Designing a minibinder against a DUF504 domain-containing protein

A lone tryptophan sits on a strand of the target, a DUF504 domain-containing protein from Bacteroidota, and an 88-residue minibinder is modelled against the surface around it. All structures and binding outcomes here are computed, not measured.

Target: MTNATNVKPAPIEKENISGLKFPDIDVLRSKDDVKARFLDLERALKLGNLEHNKIKIVFEDSEGLKQVDTTVWGVTDKRVILKQGVVIPIHRIHEVGV

Starting binder: GKVEVEYIKISKKDPKYLYVNVYIPETRAQIILEASVDVEKGEVLKFDQPPDELPKEPEIRKAIKENMPKIYEKAREFVKEYKEKLNQ

Computed backbone of the complex, before any changes:
């Protein structure tokens, strides 16, 4: 569930993510939600079917809520890695639509 | 650093492509690599390694580059085995 503002996430192309600024605070407050978010990311990657299965990622930079529809190519303990080395810090992700 | 090959799959949509999920225990990173393959010949042709598509973390890049021969051999074994199963 999105628990951001009433504003719809602004669509963004992955090529435009590298210029965004991300605050340090996690957008999720609940430890259970934080764990679920990471498990959703691992599940998306672990399924191993990235062949046009775009994943919706709703995240929040310093300017507000954004959405990218793209494929996930990696997950570390801190970042989601998209194609072309583009990254999103996991603590800024509200929701992963798998 | 060490790497583990978690799984290998041939693309269902386009069997000219193979995906390798690589796990790096030191960093807990999971990275997907893409290779071009020739299933009929049972060969791996090349991995896609343009600098823009590798993770930017130096320790992750280093682990992948150091272990590319191992990753290639596992992919090659997979494609050979895949070809043999198709011929049965």
């Amino acid at each position: 569930m999105t628990n951001a503002t009433n504003v719809k996430p602004a669509p963004i192309e992955k090529e435009n993510i590298s210029g965004l600024k991300f605050p340090d605070i996690d957008v999720l407050r609940s430890k259970d939600d934080v764990k679920a978010r990471f498990l959703d990311l691992e599940r998306a990657l672990k399924l191993g079917n990235l062949e046009h299965n775009k994943i919706k990622i709703v995240f929040e930079d310093s300017e507000g809520l954004k959405q990218v529809d793209t494929t996930v190519w990696g997950v570390t303990d801190k970042r989601v890695i998209l194609k072309q080395g583009v990254v999103i810090p996991i603590h800024r992700i509200h929701e992963v639509g798998v | 650093g060490k790497v583990e090959v978690e799984y290998i799959k041939i693309s269902k949509k386009d069997p000219k492509y193979l995906y390798v999920n690589v796990y790096i225990p030191e960093t807990r990173a999971q990275i997907i690599l893409e290779a071009s393959v020739d299933v009929e010949k049972g060969e791996v042709l090349k991995f896609d390694q343009p600098p823009d598509e590798l993770p930017k973390e130096p320790e992750i890049r280093k682990a992948i580059k150091e272990n590319m021969p191992k990753i290639y051999e596992k992919a090659r074994e997979f494609v050979k085995e895949y070809k043999e199963k198709l011929n049965q």

In the starting model, the binder's third strand pairs with the target's backbone at Trp73 and Val75. Binder Glu57 forms a salt bridge with target Arg79, and an early binder loop meets target Glu51 and His52. Each variant is made from the best design so far.

1. P58G replaces a binder loop proline that has no steady target contact. In this variant, predicted recognition of the target improves on the starting design. Gly58 makes no steady contact either, but the pose shifts and binder Glu34 gains a hydrogen bond to target His52. A more flexible loop may let the binder resettle. P58G is carried forward.

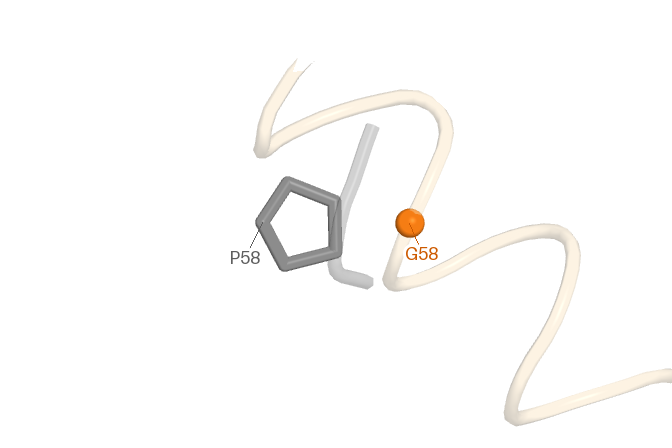
P58G, with no target residue near enough to draw; close-ups show old side chains in gray, new ones in orange and target residues in blue. Only one of the repeated predictions is pictured each time, with dashes for its possible hydrogen bonds; the description keeps to bonds found in a majority of the models.

2. Q49N shortens a binder loop glutamine that makes no lasting contact. With it in place, the binder is predicted to roughly match the best design so far. The asparagine only grazes target Trp73, suggesting that the position contributes little in this pose. Gln49 stays.

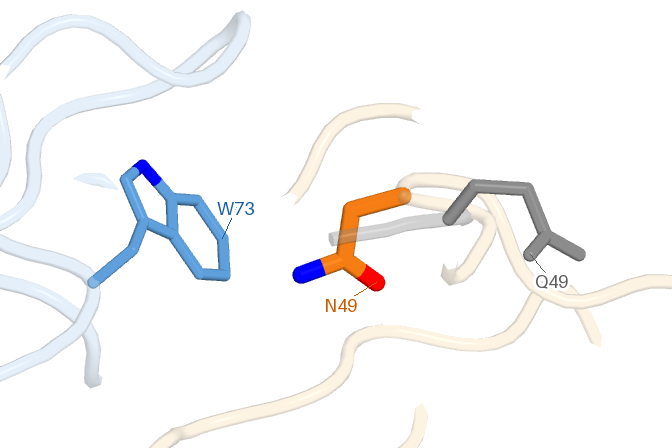
Q49N beside target Trp73, with the old binder laid onto the new pose.

3. K12N, A29H and Q30K alter a loop lysine that brushes target Glu51, a strand alanine against target Thr76, and the glutamine paired with target Val75. Compared with the best design so far, they produce far looser predicted binding. No reliable pose emerges. Histidine may crowd the strand pairing, but the three effects cannot be separated.

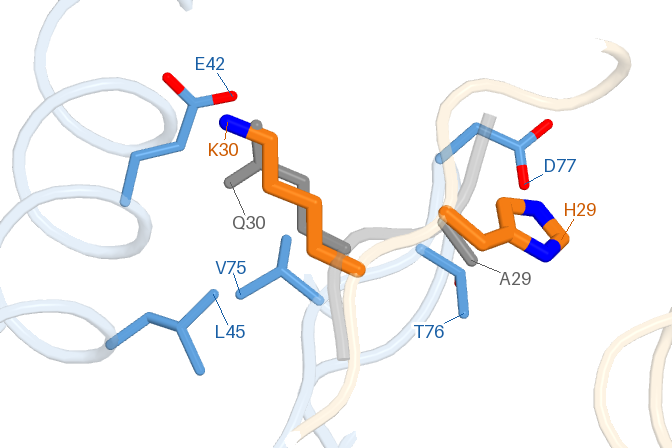
Q30K and A29H near target Glu42, Leu45, Val75, Thr76 and Asp77.

4. E34R, E53T and I60F change the strand glutamate touching target His52 and Trp73, a loop glutamate skimming target Gly85 and Val87, and a helix isoleucine grazing target Thr76. Predicted recognition is much poorer than in the best design so far. The pose shifts, Arg34 lacks the His52 hydrogen bond, and Thr53 makes no steady contact. Phe60 packs on target Thr76 and Ile81, evidently without compensating.

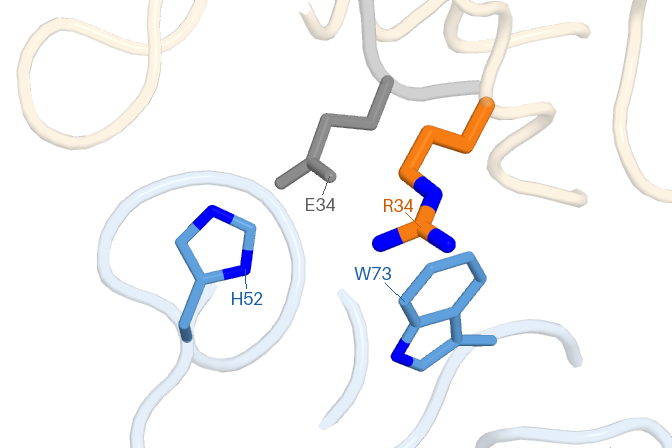
E34R beside target His52 and Trp73.

5. Y7F and S11D affect binder residues without steady contacts, while Q30L changes the partner of target Val75. With these in place, the binder is predicted to fall far short of the best design so far. Leu30 keeps the backbone pairing, Asp11 brushes target His52, and binder Lys13 leaves target Glu51. These small changes do not explain so large a loss.

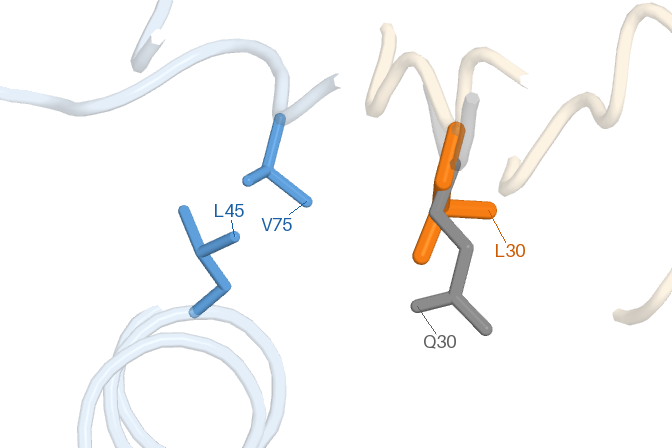
Q30L near target Leu45 and Val75.

6. K13A, E34D and E57K replace the binder residues that meet target Glu51, His52 and Trp73, and Arg79, respectively. Together they produce much looser computed binding than the best design so far. The model finds no dependable pose. Placing lysine opposite Arg79 plausibly turns attraction into repulsion, though the other substitutions may share the blame.

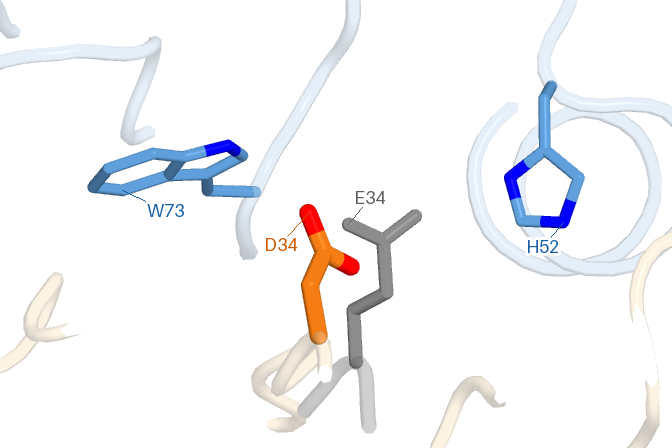
E34D beside target His52 and Trp73.

7. A29E, E34N and P51I change the alanine on target Thr76, the glutamate on target His52 and Trp73, and a loop proline grazing target Ile81 and Gly85. Predicted recognition is poorer than in the best design so far. In a different pose, Glu29 bonds to Thr76 and target Arg79, while Asn34 moves to target Leu45 and Asn49. Glu29 also approaches target Asp77, whose like charge may offset the new salt bridge.

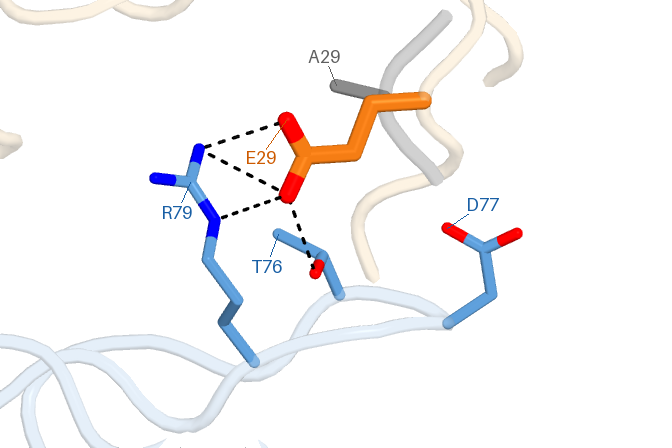
A29E near target Thr76, Asp77 and Arg79, with the old binder laid onto the new pose.

8. N21G and L54F alter a strand and a loop residue without steady contacts, and I32N replaces the strand isoleucine lying on target Leu45, Asn49 and Trp73. With these in place, the binder is predicted to outbind the best design so far. Asn32 preserves the strand pairing, Phe54 packs on Trp73, and binder Gln30 gains a hydrogen bond to target Glu42. An aromatic ring should suit tryptophan's broad face, though no substitution is isolated here. All three are carried forward.

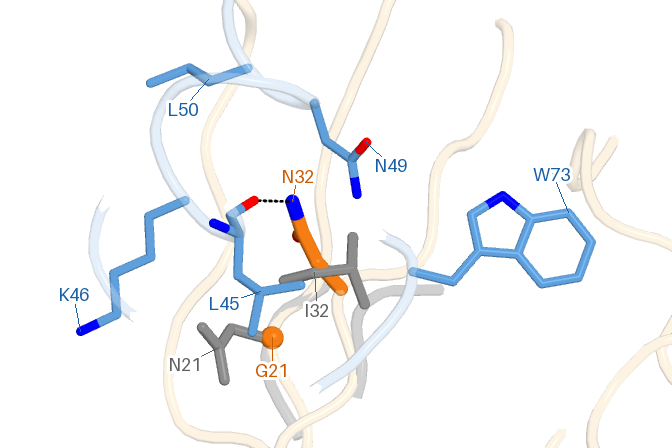
I32N and N21G near target Leu45, Lys46, Asn49, Leu50 and Trp73.

9. K9M, K13D and F54E replace a strand lysine grazing target Leu50, the loop lysine on target Glu51, and the phenylalanine on target Trp73. They produce far looser predicted binding than the best design so far. Met9 packs on target Lys46 and Leu50, but the pose shifts and binder positions 49, 53 and 54 all leave Trp73. Uncovering that ring is a likely cost.

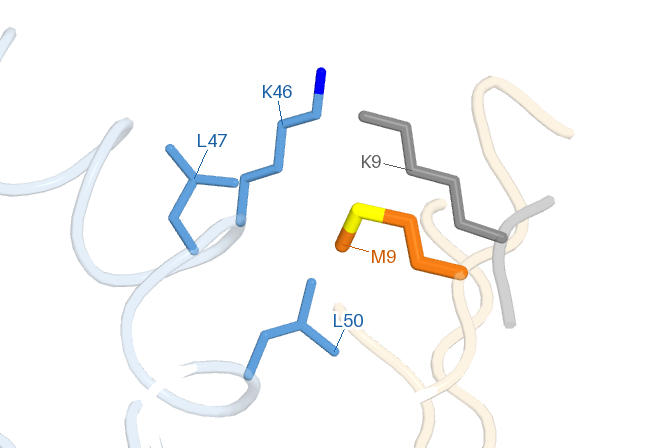
K9M near target Lys46, Leu47 and Leu50.

10. K9R, A29S and Q30N change the lysine near target Leu50, the alanine skimming target Val75 and Thr76, and the glutamine bonded to target Glu42 and Val75. Computed recognition is much poorer than in the best design so far. The binder docks differently, with Asn30 pairing with target Val87 and Arg9 lying on target Trp73. Asparagine may be too short to hold Glu42.

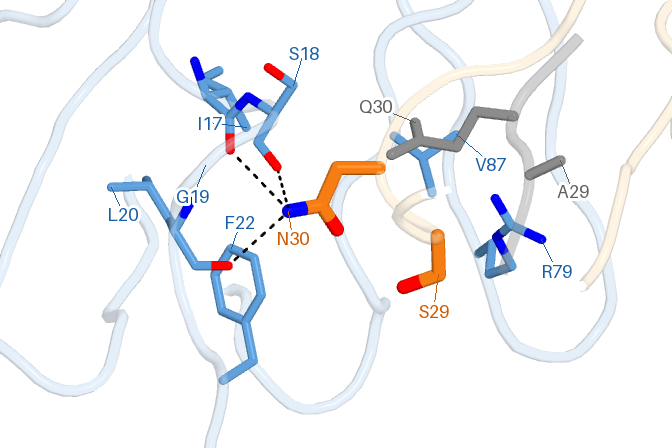
Q30N and A29S near target Ser18, Leu20, Arg79 and Val87, with the old binder laid onto the new pose.

11. Y7D, S11L and Q49K replace a strand tyrosine now on target Lys46, a loop serine bonded to the backbone of target Leu50, and the glutamine now on target Trp73. The binder is predicted to underperform the best design so far. Lys49 still touches Trp73, and Leu11 packs on target Leu50 and His52 without the hydrogen bond. Asp7 loses Lys46 despite its opposite charge, perhaps for lack of reach.

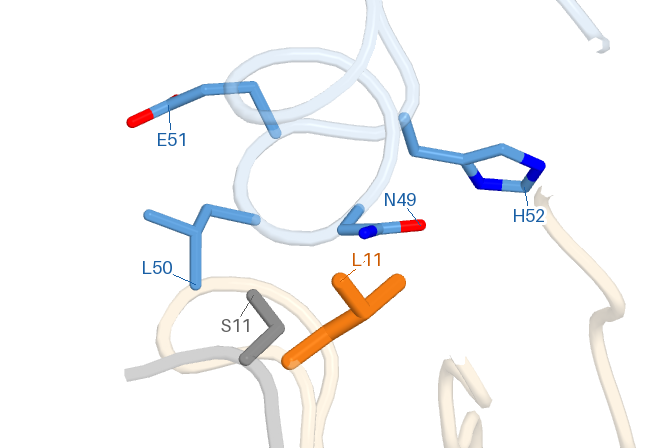
S11L near target Asn49, Leu50, Glu51 and His52.

12. Q49N returns, this time shortening a glutamine that rests on target Trp73. Compared with the best design so far, it produces far looser predicted binding, and no credible pose is found. The substitution that was neutral in variant 2 probably matters now because this loop has joined the interface.

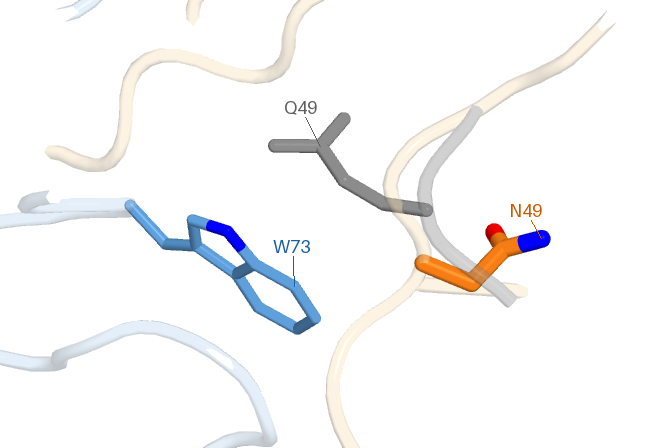
Q49N beside target Trp73, with the variant laid onto the earlier design's pose.

13. S11I, Y17N and Q49A change the serine bonded to target Leu50, a strand tyrosine on target His52, and the glutamine on target Trp73. Predicted recognition is poorer than in the best design so far. Ile11 only packs on Leu50, Asn17 loses His52, and binder Tyr19 loses its hydrogen bond to target Asn49, any of which could contribute. Ala49 still touches Trp73, so length alone cannot explain the Q49N result.

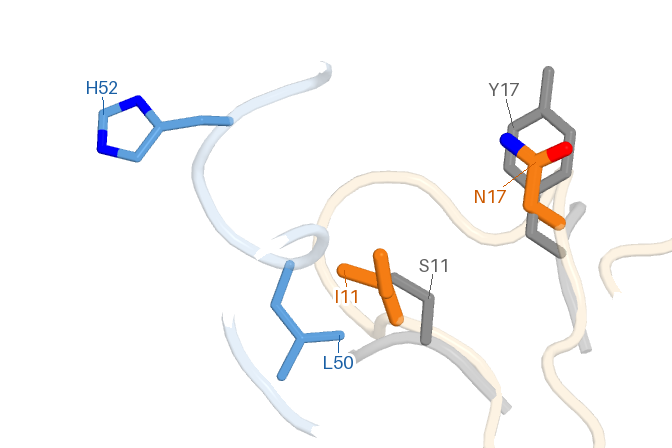
S11I and Y17N near target Leu50 and His52.

14. E53S replaces a binder loop glutamate that lies against target Trp73 and Gln84 and bonds backbone to backbone with target Gly85. With it in place, the binder is predicted to trail the best design so far by a wide margin. No convincing pose remains. Serine could make the same backbone bond, so the longer side chain's packing or charge probably holds the loop in position.

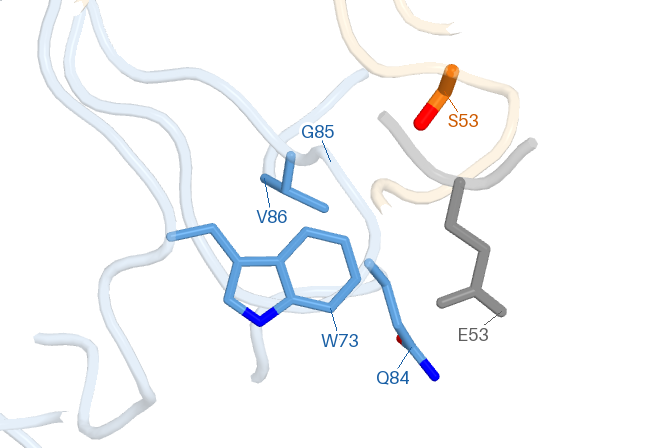
E53S near target Trp73, Gln84, Gly85 and Val86, with the variant laid onto the earlier design's pose.

15. Y7R, T27A and E84K change the tyrosine on target Lys46, a loop threonine grazing target Thr76, and a helix glutamate without target contact. They produce tighter predicted binding than the best design so far. Arg7 keeps the packing on Lys46, and binder Arg28 gains a backbone hydrogen bond with target Asp77. The smaller Ala27 may let the strand pairing extend, but credit belongs to the set. All three are carried forward.

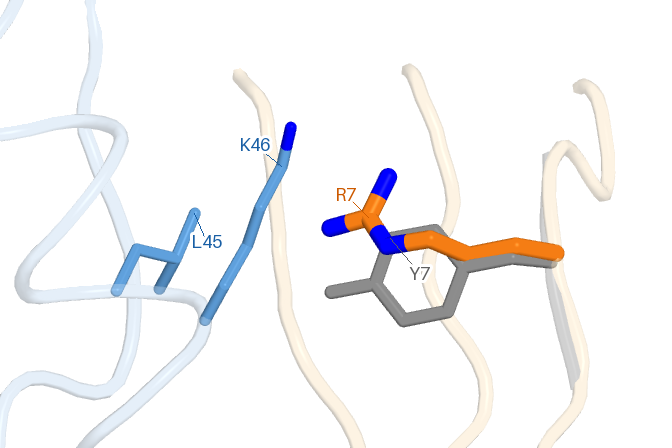
Y7R near target Leu45 and Lys46.

16. Y19L replaces a binder strand tyrosine that packs on target Asn49 and Leu50 and bonds to the Asn49 backbone. Predicted recognition is about equal to that of the best design so far. Leu19 retains only Leu50, while binder Lys9 and Ser11 gain hydrogen bonds to the target's Lys46 backbone and Glu51, possibly compensating. Tyr19 stays.

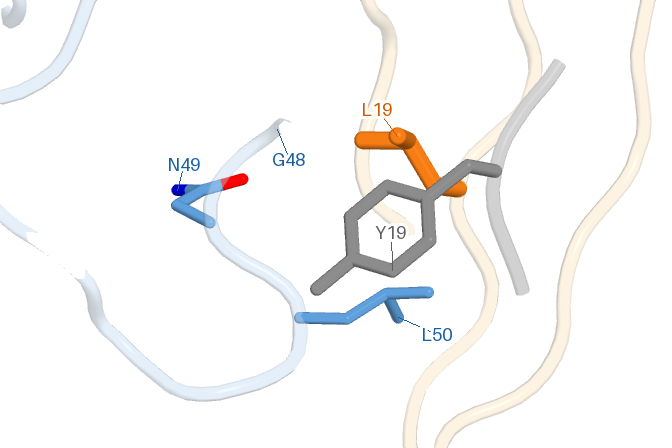
Y19L near target Gly48, Asn49 and Leu50.

17. N32I restores the original isoleucine where asparagine now packs on target Leu45 and Asn49, bonds to the Leu45 backbone, and pairs with target Trp73. The binder is predicted to bind far more weakly than the best design so far. Ile32 keeps the pairing and adds packing on target Leu50, but cannot bond to Leu45, and binder Arg7 leaves target Lys46. This isolated reversal suggests that satisfying the target helix's backbone matters more than extra hydrophobic contact.

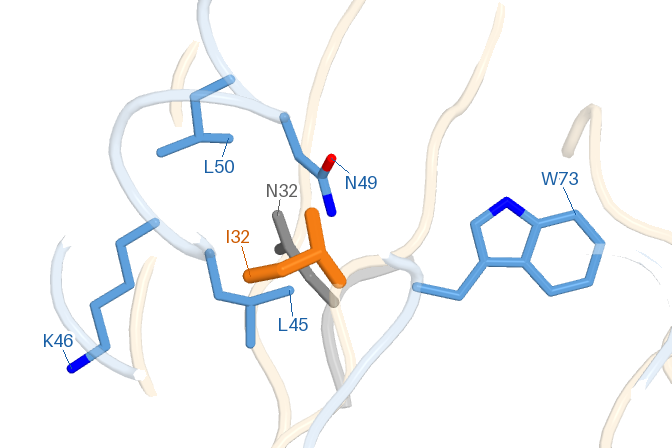
N32I near target Leu45, Lys46, Asn49, Leu50 and Trp73.

18. R7Q, S11Q and E57D change the arginine on target Lys46, the serine now grazing target Leu50, and the glutamate bridging to target Arg79. They produce looser predicted binding than the best design so far. Gln11 bonds to the Leu50 backbone and Asp57 keeps the salt bridge. Gln7 loses Lys46, the most visible candidate for the cost.

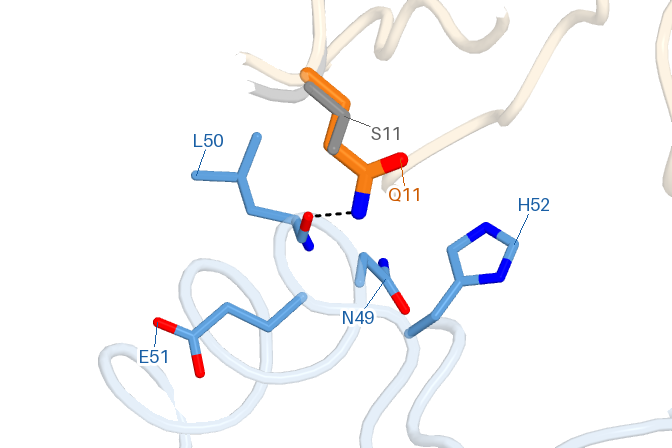
S11Q near target Asn49, Leu50, Glu51 and His52.

19. R7K, A29V and Q30E replace the arginine on target Lys46, the alanine skimming target Val75 and Thr76, and the glutamine bonded to target Glu42. Predicted recognition is poorer than in the best design so far. Val29 packs on Thr76, but Lys7 loses Lys46 and binder Arg28 leaves target Asp77. Glu30 faces Glu42 with a like charge, probably exchanging a hydrogen bond for repulsion.

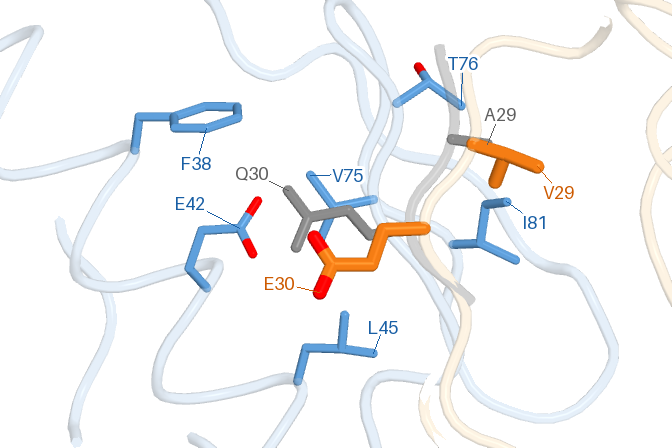
Q30E and A29V near target Glu42, Leu45, Val75 and Thr76.

The best design overall is variant 15, which carries Y7R, N21G, T27A, I32N, L54F, P58G and E84K. It has a confidently modelled interface and is predicted to bind far better than the start.

Final binder: GKVEVERIKISKKDPKYLYVGVYIPEARAQINLEASVDVEKGEVLKFDQPPDEFPKEGEIRKAIKENMPKIYEKAREFVKEYKKKLNQ

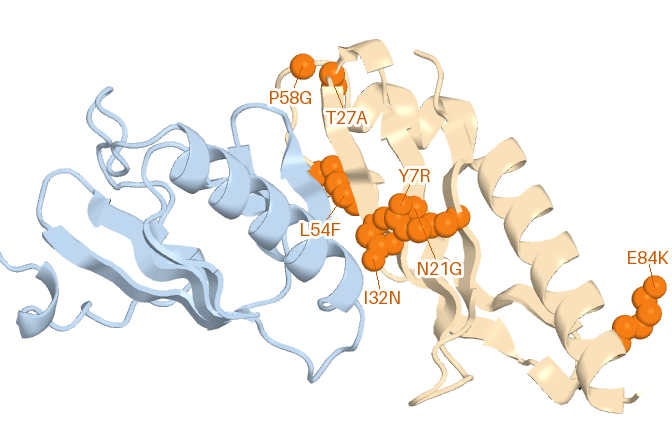
The final complex, with the target pale blue, the binder pale orange, and side chains that differ from the start as orange spheres.

The predictions favor a binder strand whose positions 28, 30 and 32 pair with the backbone of target Asp77, Val75 and Trp73. Its preferred side chains are polar: arginine at 28 for a salt bridge with Asp77, glutamine at 30 for target Glu42, and asparagine at 32 for the backbone of target Leu45. They also favor covering Trp73 with binder Gln49, Glu53 and Phe54, keeping Pro55 on target Ile81, and placing an acid at 57 opposite target Arg79. Arginine or tyrosine at binder position 7 reaches target Lys46, while tyrosine or leucine serves at 19 against target Leu50.

The clearest substitutions to avoid in this pose, each tested alone, are N32I, Q49N and E53S. Evidence from combined substitutions also argues, less firmly, against enlarging binder Ala29 or setting like charges opposite target Glu42 and Arg79.